# Redesigning an antibody Fv against a response regulator

An arginine near the end of a helix, right after another arginine, is the landmark of this site, and both chains of the starting antibody reach it. The target is a two-component system response regulator from Flavobacteriales, possibly a single domain of it. All structures and binding outcomes here are computational predictions from a model, not measurements.

Target: MLLTIYILYVDDEESNLIALKATFRRDYEVFTATSGQEALDLLKNQVVNVIISDQRMPGMNGVEFFQKAKEILPGPIRILLTGYADINAVIDAINKGEVYRYVQKPWDEDDLRFILNSDFELFDLRSRNGELTDKLKKVNKQLEFLLRQNLIS

Starting Fv: VH: EVQLVESGGGLVQPGGSLRLSCAASGFISNYNIVHWVRQAPGKGLEWVASILFLQGSTSYADSVKGRFTISADTSKNTAYLQMNSLRAEDTAVYYCAREELILYPISSNENRFYWGQGTLVTVSS VL: DIQMTQSPSSLSASVGDRVTITCRASQSINNWYAWYQQKPGSAPSLLIYSTSRLNSGVPSRFSGSRSGTDFTLTISSLQPEDFATYYCQQSISSFSDTFGQGTKVEIK

Computed backbone of the complex, before any changes:
Amino acid sequence: MLLTIYILYVDDEESNLIALKATFRRDYEVFTATSGQEALDLLKNQVVNVIISDQRMPGMNGVEFFQKAKEILPGPIRILLTGYADINAVIDAINKGEVYRYVQKPWDEDDLRFILNSDFELFDLRSRNGELTDKLKKVNKQLEFLLRQNLIS
Amino acid sequence: EVQLVESGGGLVQPGGSLRLSCAASGFISNYNIVHWVRQAPGKGLEWVASILFLQGSTSYADSVKGRFTISADTSKNTAYLQMNSLRAEDTAVYYCAREELILYPISSNENRFYWGQGTLVTVSS
Amino acid sequence: DIQMTQSPSSLSASVGDRVTITCRASQSINNWYAWYQQKPGSAPSLLIYSTSRLNSGVPSRFSGSRSGTDFTLTISSLQPEDFATYYCQQSISSFSDTFGQGTKVEIK
């Protein structure tokens, strides 16, 4: 059974939400939100693997949204959709680790599919490394206990 | 409840044209994908064309590319299939199906899928 | 192009039988594989989507599975209302689909 990739797409224009959801509905579980605040509310109760946000949104722009989203749910890969004029605003957010990647609009279906699959693999690898690290710590504690028992004897 | 009604089928000579309509009754949002699927007598299902109802993005099967055009009229909540240069192998029952896309956060993977009853197109001399 | 080859083309079975229908894709692009049921004189209805998920209202005797490019619909205990034609489907892109040729399940 293949793991289903969970995507959240945030854009203030519903026509953009429908276009992306229609394009990828068969590949992924696609959640949508029309504002940064609506997206933040969803993230309190829904775990996703990748978050995509438009940069230019009224009230809360994409970078501001991702800053707050990182506080609520830091694990998902955060992708910013941006036009040419926004690139300077995006560079600082990437350097701060608030945005993992940007994608230039308009997006291409095949390119975005490749990006989403690759970024999910990164998310999955990070999650598995965390689990393995925790298991190794647990095994090391068990080994330390056994070594102490043997050395005392 | 949502009902889809196809119309415009009939008998036509090879090389002729027909326009099929797919009208919806009941509530369905503009956030849907319209599919045309045909079934030749005694044969299986064949996807023909799709359109993202609101945005107008289209896709066609190779067997109909260049001859058929799918379109949408959002003001009438109706989609159309314009069929030109008809051939005998286009003889089929043509079904309209609509896939309603749900934007609600908690039901992102729930699809509402509606089928019409079909309209018969016969292409014969 | 992706082709779906469905087998068998028809089968005869009795009420209570376990029925297995297989669909082979020439290649696999995504995880969307669906199964449809069609009764005579009616439009198709969706049974299974995303390989193994039951559509709402579909009885649990229906199940779907995958092994590589082989996709299987299983009816664990055939009921009288299950005599119909079944089609597999793969969605290649957002708007592009392909169907298998169908399997007619008949009463023995």

Numbering runs sequentially along each chain, without an antibody scheme. Binder residues are marked heavy or light, and the rest are the target's.

The landmark is Arg26. Its helix also presents Glu14, the nonpolar Ile18 and Ala22, and Arg25, and beside it runs a strand carrying Glu29, Phe31 and Thr32. Each step modifies the best design so far and is compared with it.

## Step 1

Heavy Leu101Tyr alters a CDR-H3 leucine resting on Ile18 and Ala22, and light Asn30Asp a CDR-L1 residue that grazes Asp27. Modeling suggests that the binder loses a great deal of affinity. No reliable complex emerges. Tyrosine may crowd the helix, or aspartate may repel Asp27, but the effects cannot be separated.

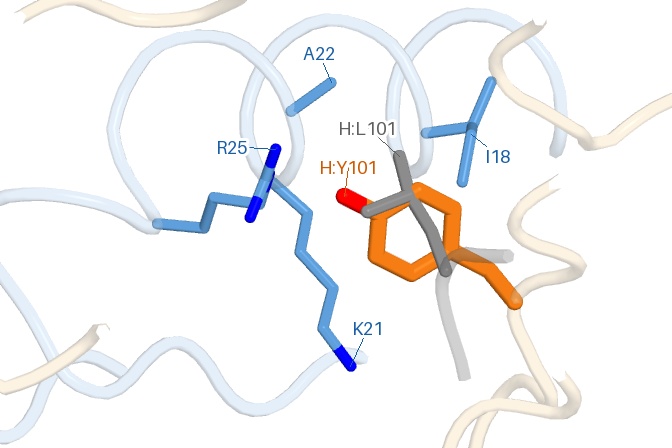
Heavy Leu101Tyr near Ile18, Lys21, Ala22 and Arg25, with the old side chain gray, the new one orange and the target's residues blue. In every panel, a dashed line is a polar contact in that particular model; the text goes by what most predictions agree on, which may be fewer bonds.

## Step 2

Heavy Glu99Asp shortens the CDR-H3 acid that pairs with Arg25 and Arg26. Heavy Ser108Leu replaces a serine that lies against Phe31 and makes a backbone hydrogen bond to Lys21, and light Ser91Tyr a CDR-L3 serine against Arg26. The modelled variant is seemingly a far weaker binder, with no dependable placement. Aspartate may fall short of the arginines, or either larger residue may not fit.

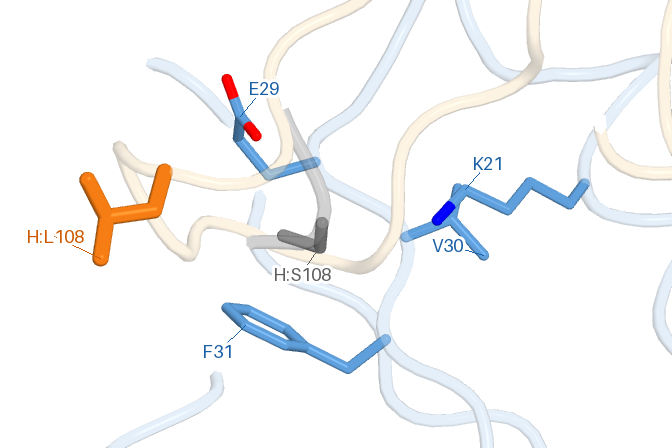
Heavy Ser108Leu, laid onto the earlier design's pose, near Lys21, Glu29, Val30 and Phe31.

## Step 3

Heavy Leu52Met changes a CDR-H2 residue covering Ala19 and Ala22. It yields a binder predicted to be about equivalent, so the leucine stays. Methionine keeps Ala22 but lets go of Ala19, and contacts elsewhere are both gained and lost. This spot seems to accept another nonpolar side chain of similar size.

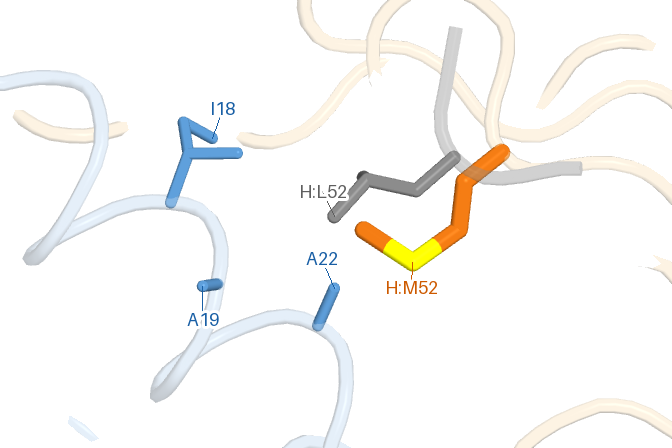
Heavy Leu52Met beside Ile18, Ala19 and Ala22.

## Step 4

Heavy Ser108Gln revisits the serine next to Lys21 and Phe31. The binder bearing it performs much like the best design so far in the prediction, and the change is not kept. Glutamine makes no lasting contact with the target, which suggests that the serine's contacts are dispensable.

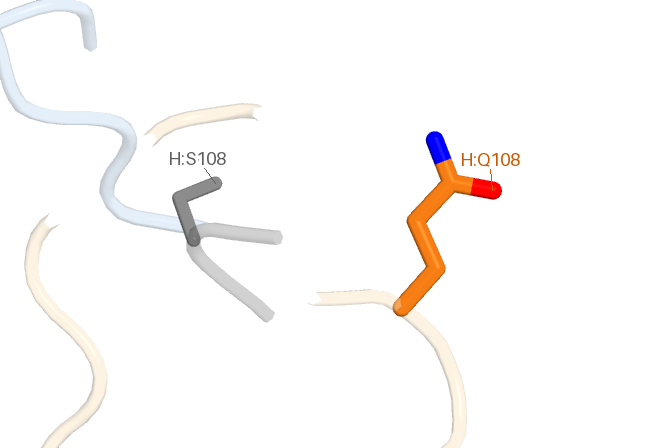
Heavy Ser108Gln, with the old binder laid onto the new pose and no target residue close enough to draw.

## Step 5

Heavy Ile33Thr changes a CDR-H1 residue lying against Ala22 and Arg25, while light Asn30Asp again alters the neighbor of Asp27. With these changes, the binder is expected to bind far less strongly. The model cannot settle on a complex. Threonine offers less nonpolar surface, but the aspartate, shared with step 1, is also a suspect.

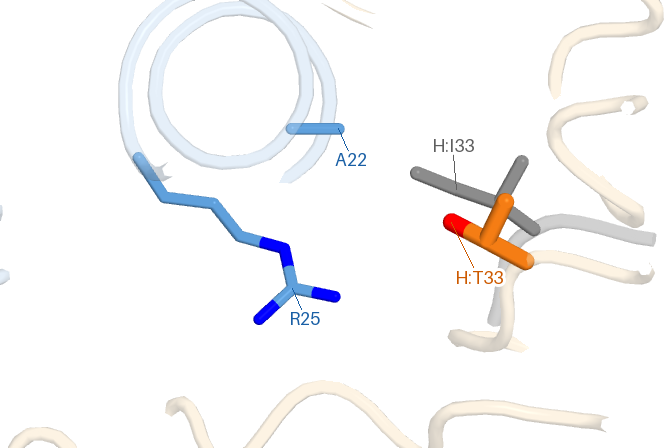
Heavy Ile33Thr beside Ala22 and Arg25.

## Step 6

Heavy Glu99Met removes the charge facing Arg25 and Arg26. Heavy Leu103Ala trims a CDR-H3 residue that touches Ile18 and Thr32 and hydrogen-bonds to the latter through its backbone. Modeling suggests a large loss of affinity, and the binding geometry is left uncertain. Giving up either the salt bridges or the nonpolar bulk could account for it.

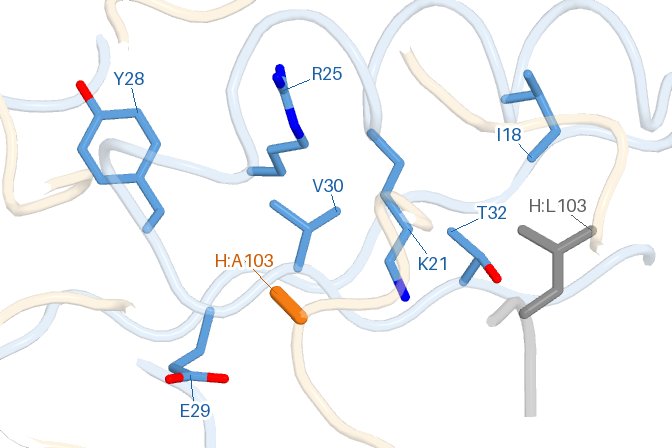
Heavy Leu103Ala, laid onto the earlier design's pose, near Ile18, Lys21, Val30 and Thr32.

## Step 7

Heavy Ile33Asn puts an amide in place of the isoleucine against Ala22 and Arg25, and light Asn31Gly removes a CDR-L1 side chain that brushes Leu2. In the model, this variant is seemingly much weaker and has no trustworthy pose. Together with step 5, that hints that heavy position 33 needs to be nonpolar, though neither step changes it alone.

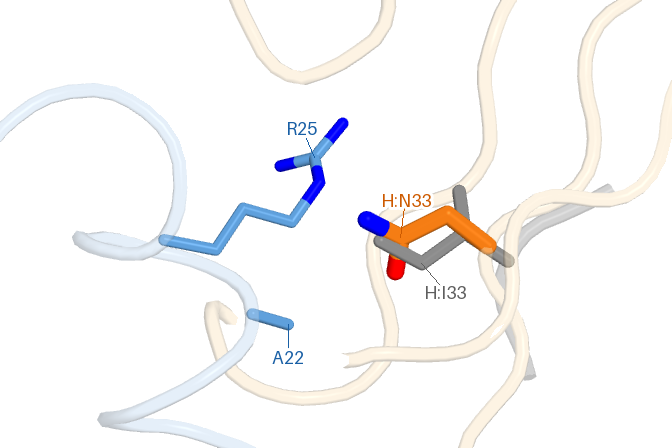
Heavy Ile33Asn, laid onto the earlier design's pose, beside Ala22 and Arg25.

## Step 8

Heavy Tyr31Gln replaces a CDR-H1 ring that hydrogen-bonds to Glu14 and leans on both it and Ile18. Heavy Gln55Asn shortens a CDR-H2 residue skimming Ser15 and Ala19. The pair yields a predicted tighter binder and is carried forward.

Heavy Gln31 keeps only Ile18, heavy Asn55 makes no stable contact, and heavy Leu101 leaves Ile18. However, heavy Leu54 now settles onto Ser15, Ile18 and Ala19. The smaller residues may give it room to cover the helix, though neither can be credited alone.

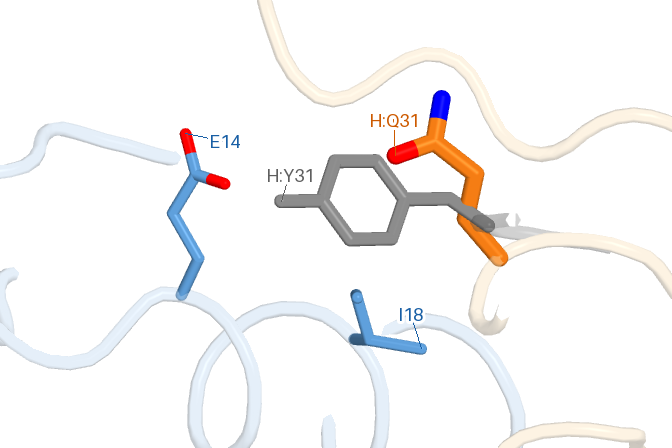
Heavy Tyr31Gln beside Glu14 and Ile18.

## Step 9

Light Ile29Trp enlarges a CDR-L1 residue with no regular target contact. Light Asn31Met replaces what is now a hydrogen-bond partner of Thr4, and light Ser96Trp a CDR-L3 serine at the fringe of Arg26. The binder bearing them is predicted to underperform the best design so far.

Light Trp29 only grazes Leu2, light Met31 only grazes Arg26 and Asp27, and light Trp96 stays clear. Despite some gains elsewhere, the added bulk probably does too little to replace the lost hydrogen bond.

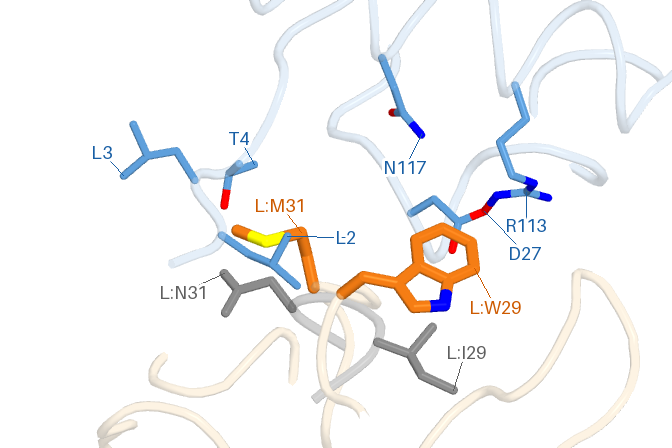
Light Asn31Met and light Ile29Trp near Leu2, Thr4, Asp27 and Arg113.

## Step 10

Heavy Tyr104Arg changes a CDR-H3 residue in slight contact with Thr32 and Glu38, and light Gln89Asp a CDR-L3 residue in slight contact with Arg26. So changed, the binder is expected to bind about as strongly, and neither change is kept. The arginine hydrogen-bonds to Thr34, while the aspartate is out of contact. Neither charge finds a salt bridge, which may be why little changes.

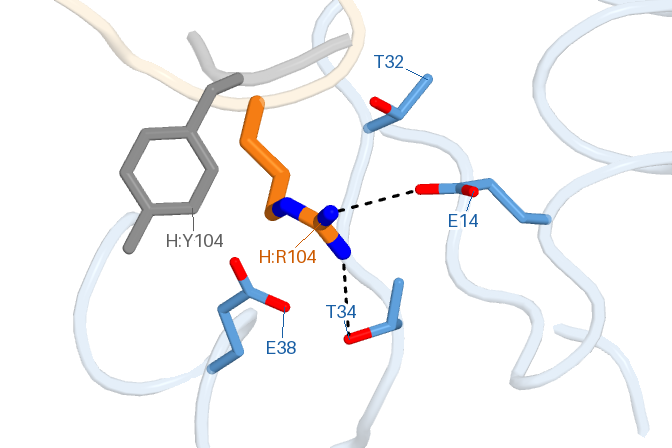
Heavy Tyr104Arg near Glu14, Thr32, Thr34 and Glu38.

## Step 11

Heavy Leu52Val shortens the residue over Ala22. Light Ser91Trp replaces a serine now hydrogen-bonded to Arg26, and light Ser96Asp another at that arginine's edge. Modeling suggests a steep drop in affinity, with no credible complex. As in step 2, an aromatic ring at light position 91 may crowd Arg26, but both times it comes with other changes.

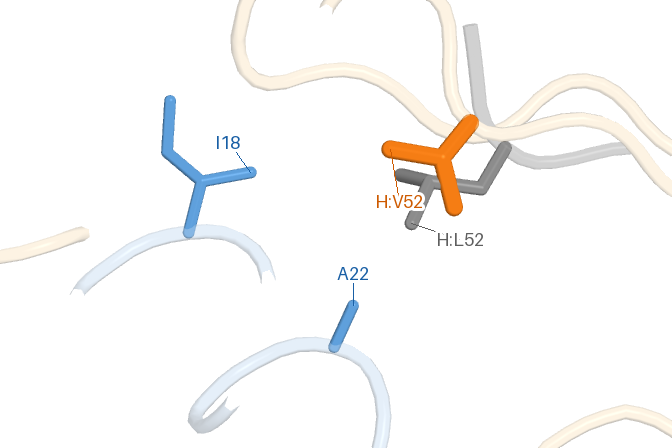
Heavy Leu52Val beside Ile18 and Ala22.

## Step 12

Heavy Leu103Ile reshapes a residue now against Leu17 and Ile18, with its backbone bonded to Thr32. Heavy Tyr104Glu replaces the ring skirting Thr32 and Glu38, and light Ser96Ala the serine near Arg26. The modelled variant is seemingly a stronger binder and becomes the best design so far.

Heavy Ile103 keeps the backbone bond and lies against Glu14 and Ile18, while heavy Pro105 gains Ala33 and Glu38. Heavy Glu104 hardly reaches Thr32, and light Ala96 has no persistent contact. CDR-H3 may simply sit better, though no single change is shown to be responsible.

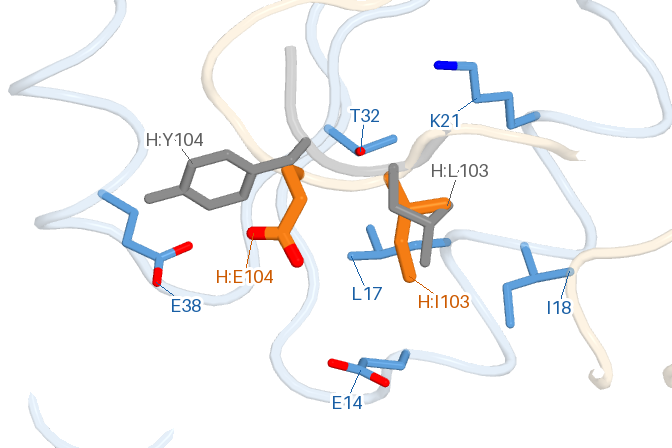
Heavy Leu103Ile and heavy Tyr104Glu near Glu14, Leu17, Ile18, Thr32 and Glu38.

## Step 13

Heavy Gln31Arg changes the glutamine resting on Ile18. It yields a binder predicted to be tighter, and it is carried forward. Arginine keeps Ile18 and adds a salt bridge to Glu14, while heavy Ile103 picks up Leu17. The likely reason is that its long stem covers the nonpolar surface while its tip supplies a charge that both tyrosine and glutamine lack.

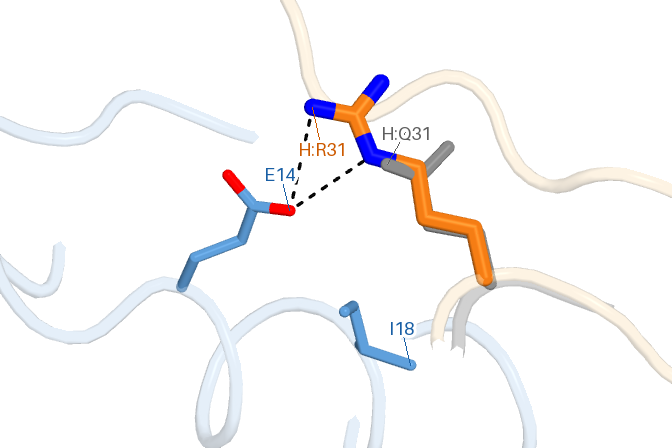
Heavy Gln31Arg beside Glu14 and Ile18.

## Step 14

Light Asn30Ser shortens a residue that now lies against Arg26, and light Asn55Asp charges a CDR-L2 position with no regular target contact. The binder bearing both underperforms the best design so far in the prediction.

The pose moves, leaving the serine just brushing Glu29 and the aspartate still out of contact. Heavy Ile33 and heavy Glu99 no longer nestle against Arg25, and heavy Ile103 leaves Glu14. New contacts, including heavy Leu101 on Arg25, apparently do not compensate.

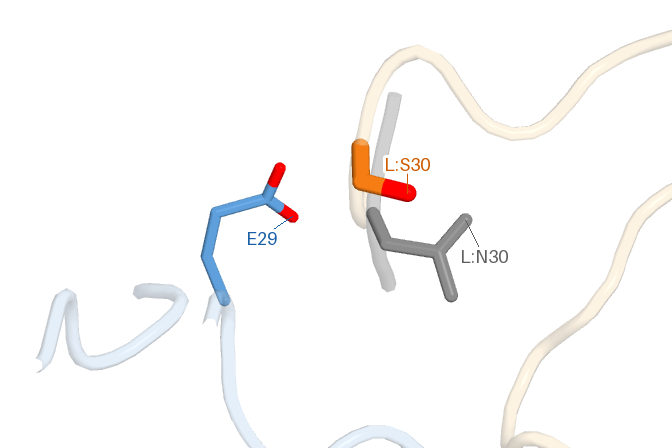
Light Asn30Ser near Glu29, with the old binder laid onto the new pose.

## Step 15

Heavy Phe113Trp enlarges a CDR-H3 residue with no stable target contact. Light Ser94Pro replaces a CDR-L3 serine that touches Thr23, hydrogen-bonds to its backbone, and uses its own backbone to bond to Arg25. With these changes, the binder is expected to bind less strongly.

Proline, which has neither a hydroxyl nor a backbone NH, lies against Ala22 and Arg25 without those bonds. The tryptophan stays off the target, and the same heavy-chain contacts are lost as in step 14. Either change could be responsible.

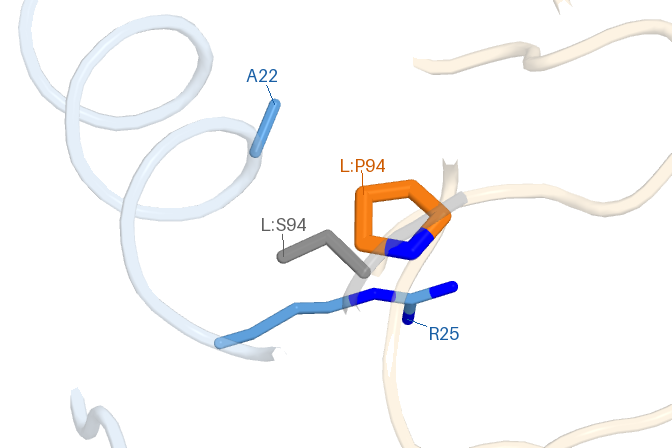
Light Ser94Pro near Ala22 and Arg25, with the old binder laid onto the new pose.

## Step 16

Heavy Phe113Trp and light Ser94Pro return with heavy Ser107Gln, which changes a CDR-H3 serine on the margins of Phe31, Leu42 and Gln46. Modeling suggests that the binder loses affinity.

The pose shifts, with the glutamine only skimming Lys21 and Phe31, and the proline only skimming Arg26. Packing around Arg25 rearranges again, and heavy Glu99 loses its salt bridge to Arg26, which plausibly contributes.

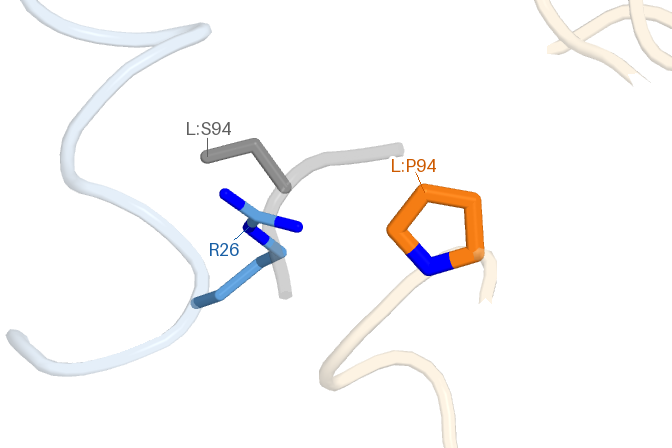
Light Ser94Pro near Arg26, with the old binder laid onto the new pose.

## Step 17

Heavy Phe113Trp comes alone, at a position that makes no sustained contact with the target. The modelled variant is seemingly a weaker binder. Tryptophan makes no contact either, yet heavy Leu101 takes over from heavy Ile33 and heavy Glu99 in packing against Arg25, and heavy Ile103 leaves Glu14.

The larger ring probably acts indirectly, by disturbing the loop. Since it is enough to lower predicted affinity, steps 15 and 16 cannot be pinned on the proline.

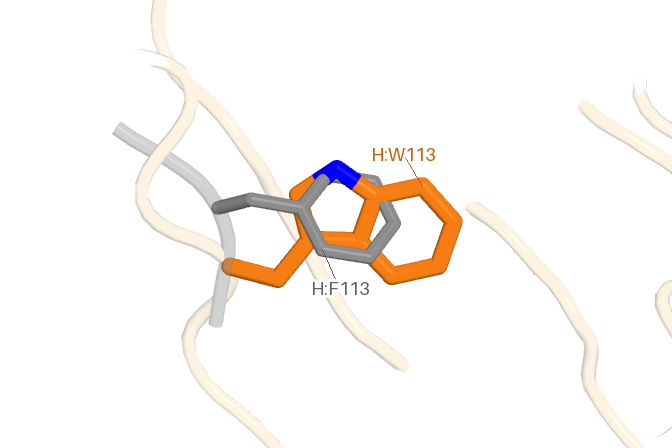
Heavy Phe113Trp, with no target residue close enough to draw.

## The resulting design

The best design overall comes from step 13: VH: EVQLVESGGGLVQPGGSLRLSCAASGFISNRNIVHWVRQAPGKGLEWVASILFLNGSTSYADSVKGRFTISADTSKNTAYLQMNSLRAEDTAVYYCAREELIIEPISSNENRFYWGQGTLVTVSS VL: DIQMTQSPSSLSASVGDRVTITCRASQSINNWYAWYQQKPGSAPSLLIYSTSRLNSGVPSRFSGSRSGTDFTLTISSLQPEDFATYYCQQSISSFADTFGQGTKVEIK

It differs from the start by heavy Tyr31Arg, Gln55Asn, Leu103Ile and Tyr104Glu, and by light Ser96Ala. It is predicted to bind far better than the starting Fv, and the model is confident of its interface.

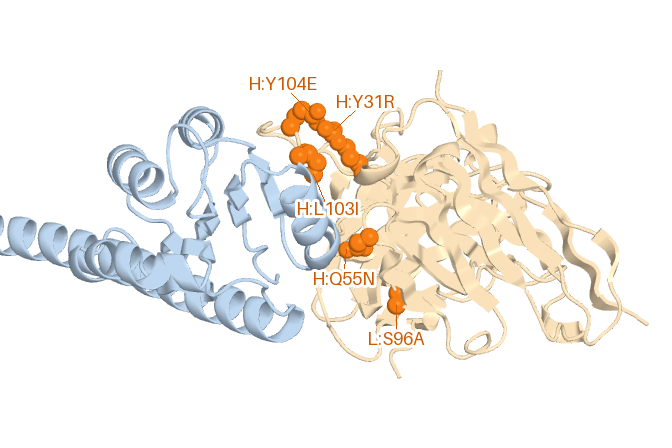
The whole final complex, with the target pale blue, the binder pale orange and the side chains that differ from the start as orange spheres.

## What this target wants

The predictions favor aliphatic side chains along the helix, with complementary charges at both ends. Heavy Leu54 and Ile103 cover the surface around Ile18, heavy Leu52 and Leu101 cover Ala22, and heavy Ile33 lies against Arg25. At one end, heavy Arg31 pairs with Glu14, the only gain traced to a single change. At the other, heavy Glu99 pairs with Arg25 and Arg26, and light Asp97 with Arg26.

The favored design surrounds Arg26 with light Asn30, Trp32 and a small Ser91. It holds the target's strand through the backbone of heavy Ile103 at Thr32, and through heavy Asn109 and light Arg53 at Glu29. Heavy positions 104 and 108 look more permissive.

The clearest thing to avoid is tryptophan at heavy position 113. On evidence from combined changes only, the predictions also disfavor polar residues at heavy 33, shortening or neutralizing heavy Glu99, aromatic rings at light 91, and replacing light Asn30 or Asn31.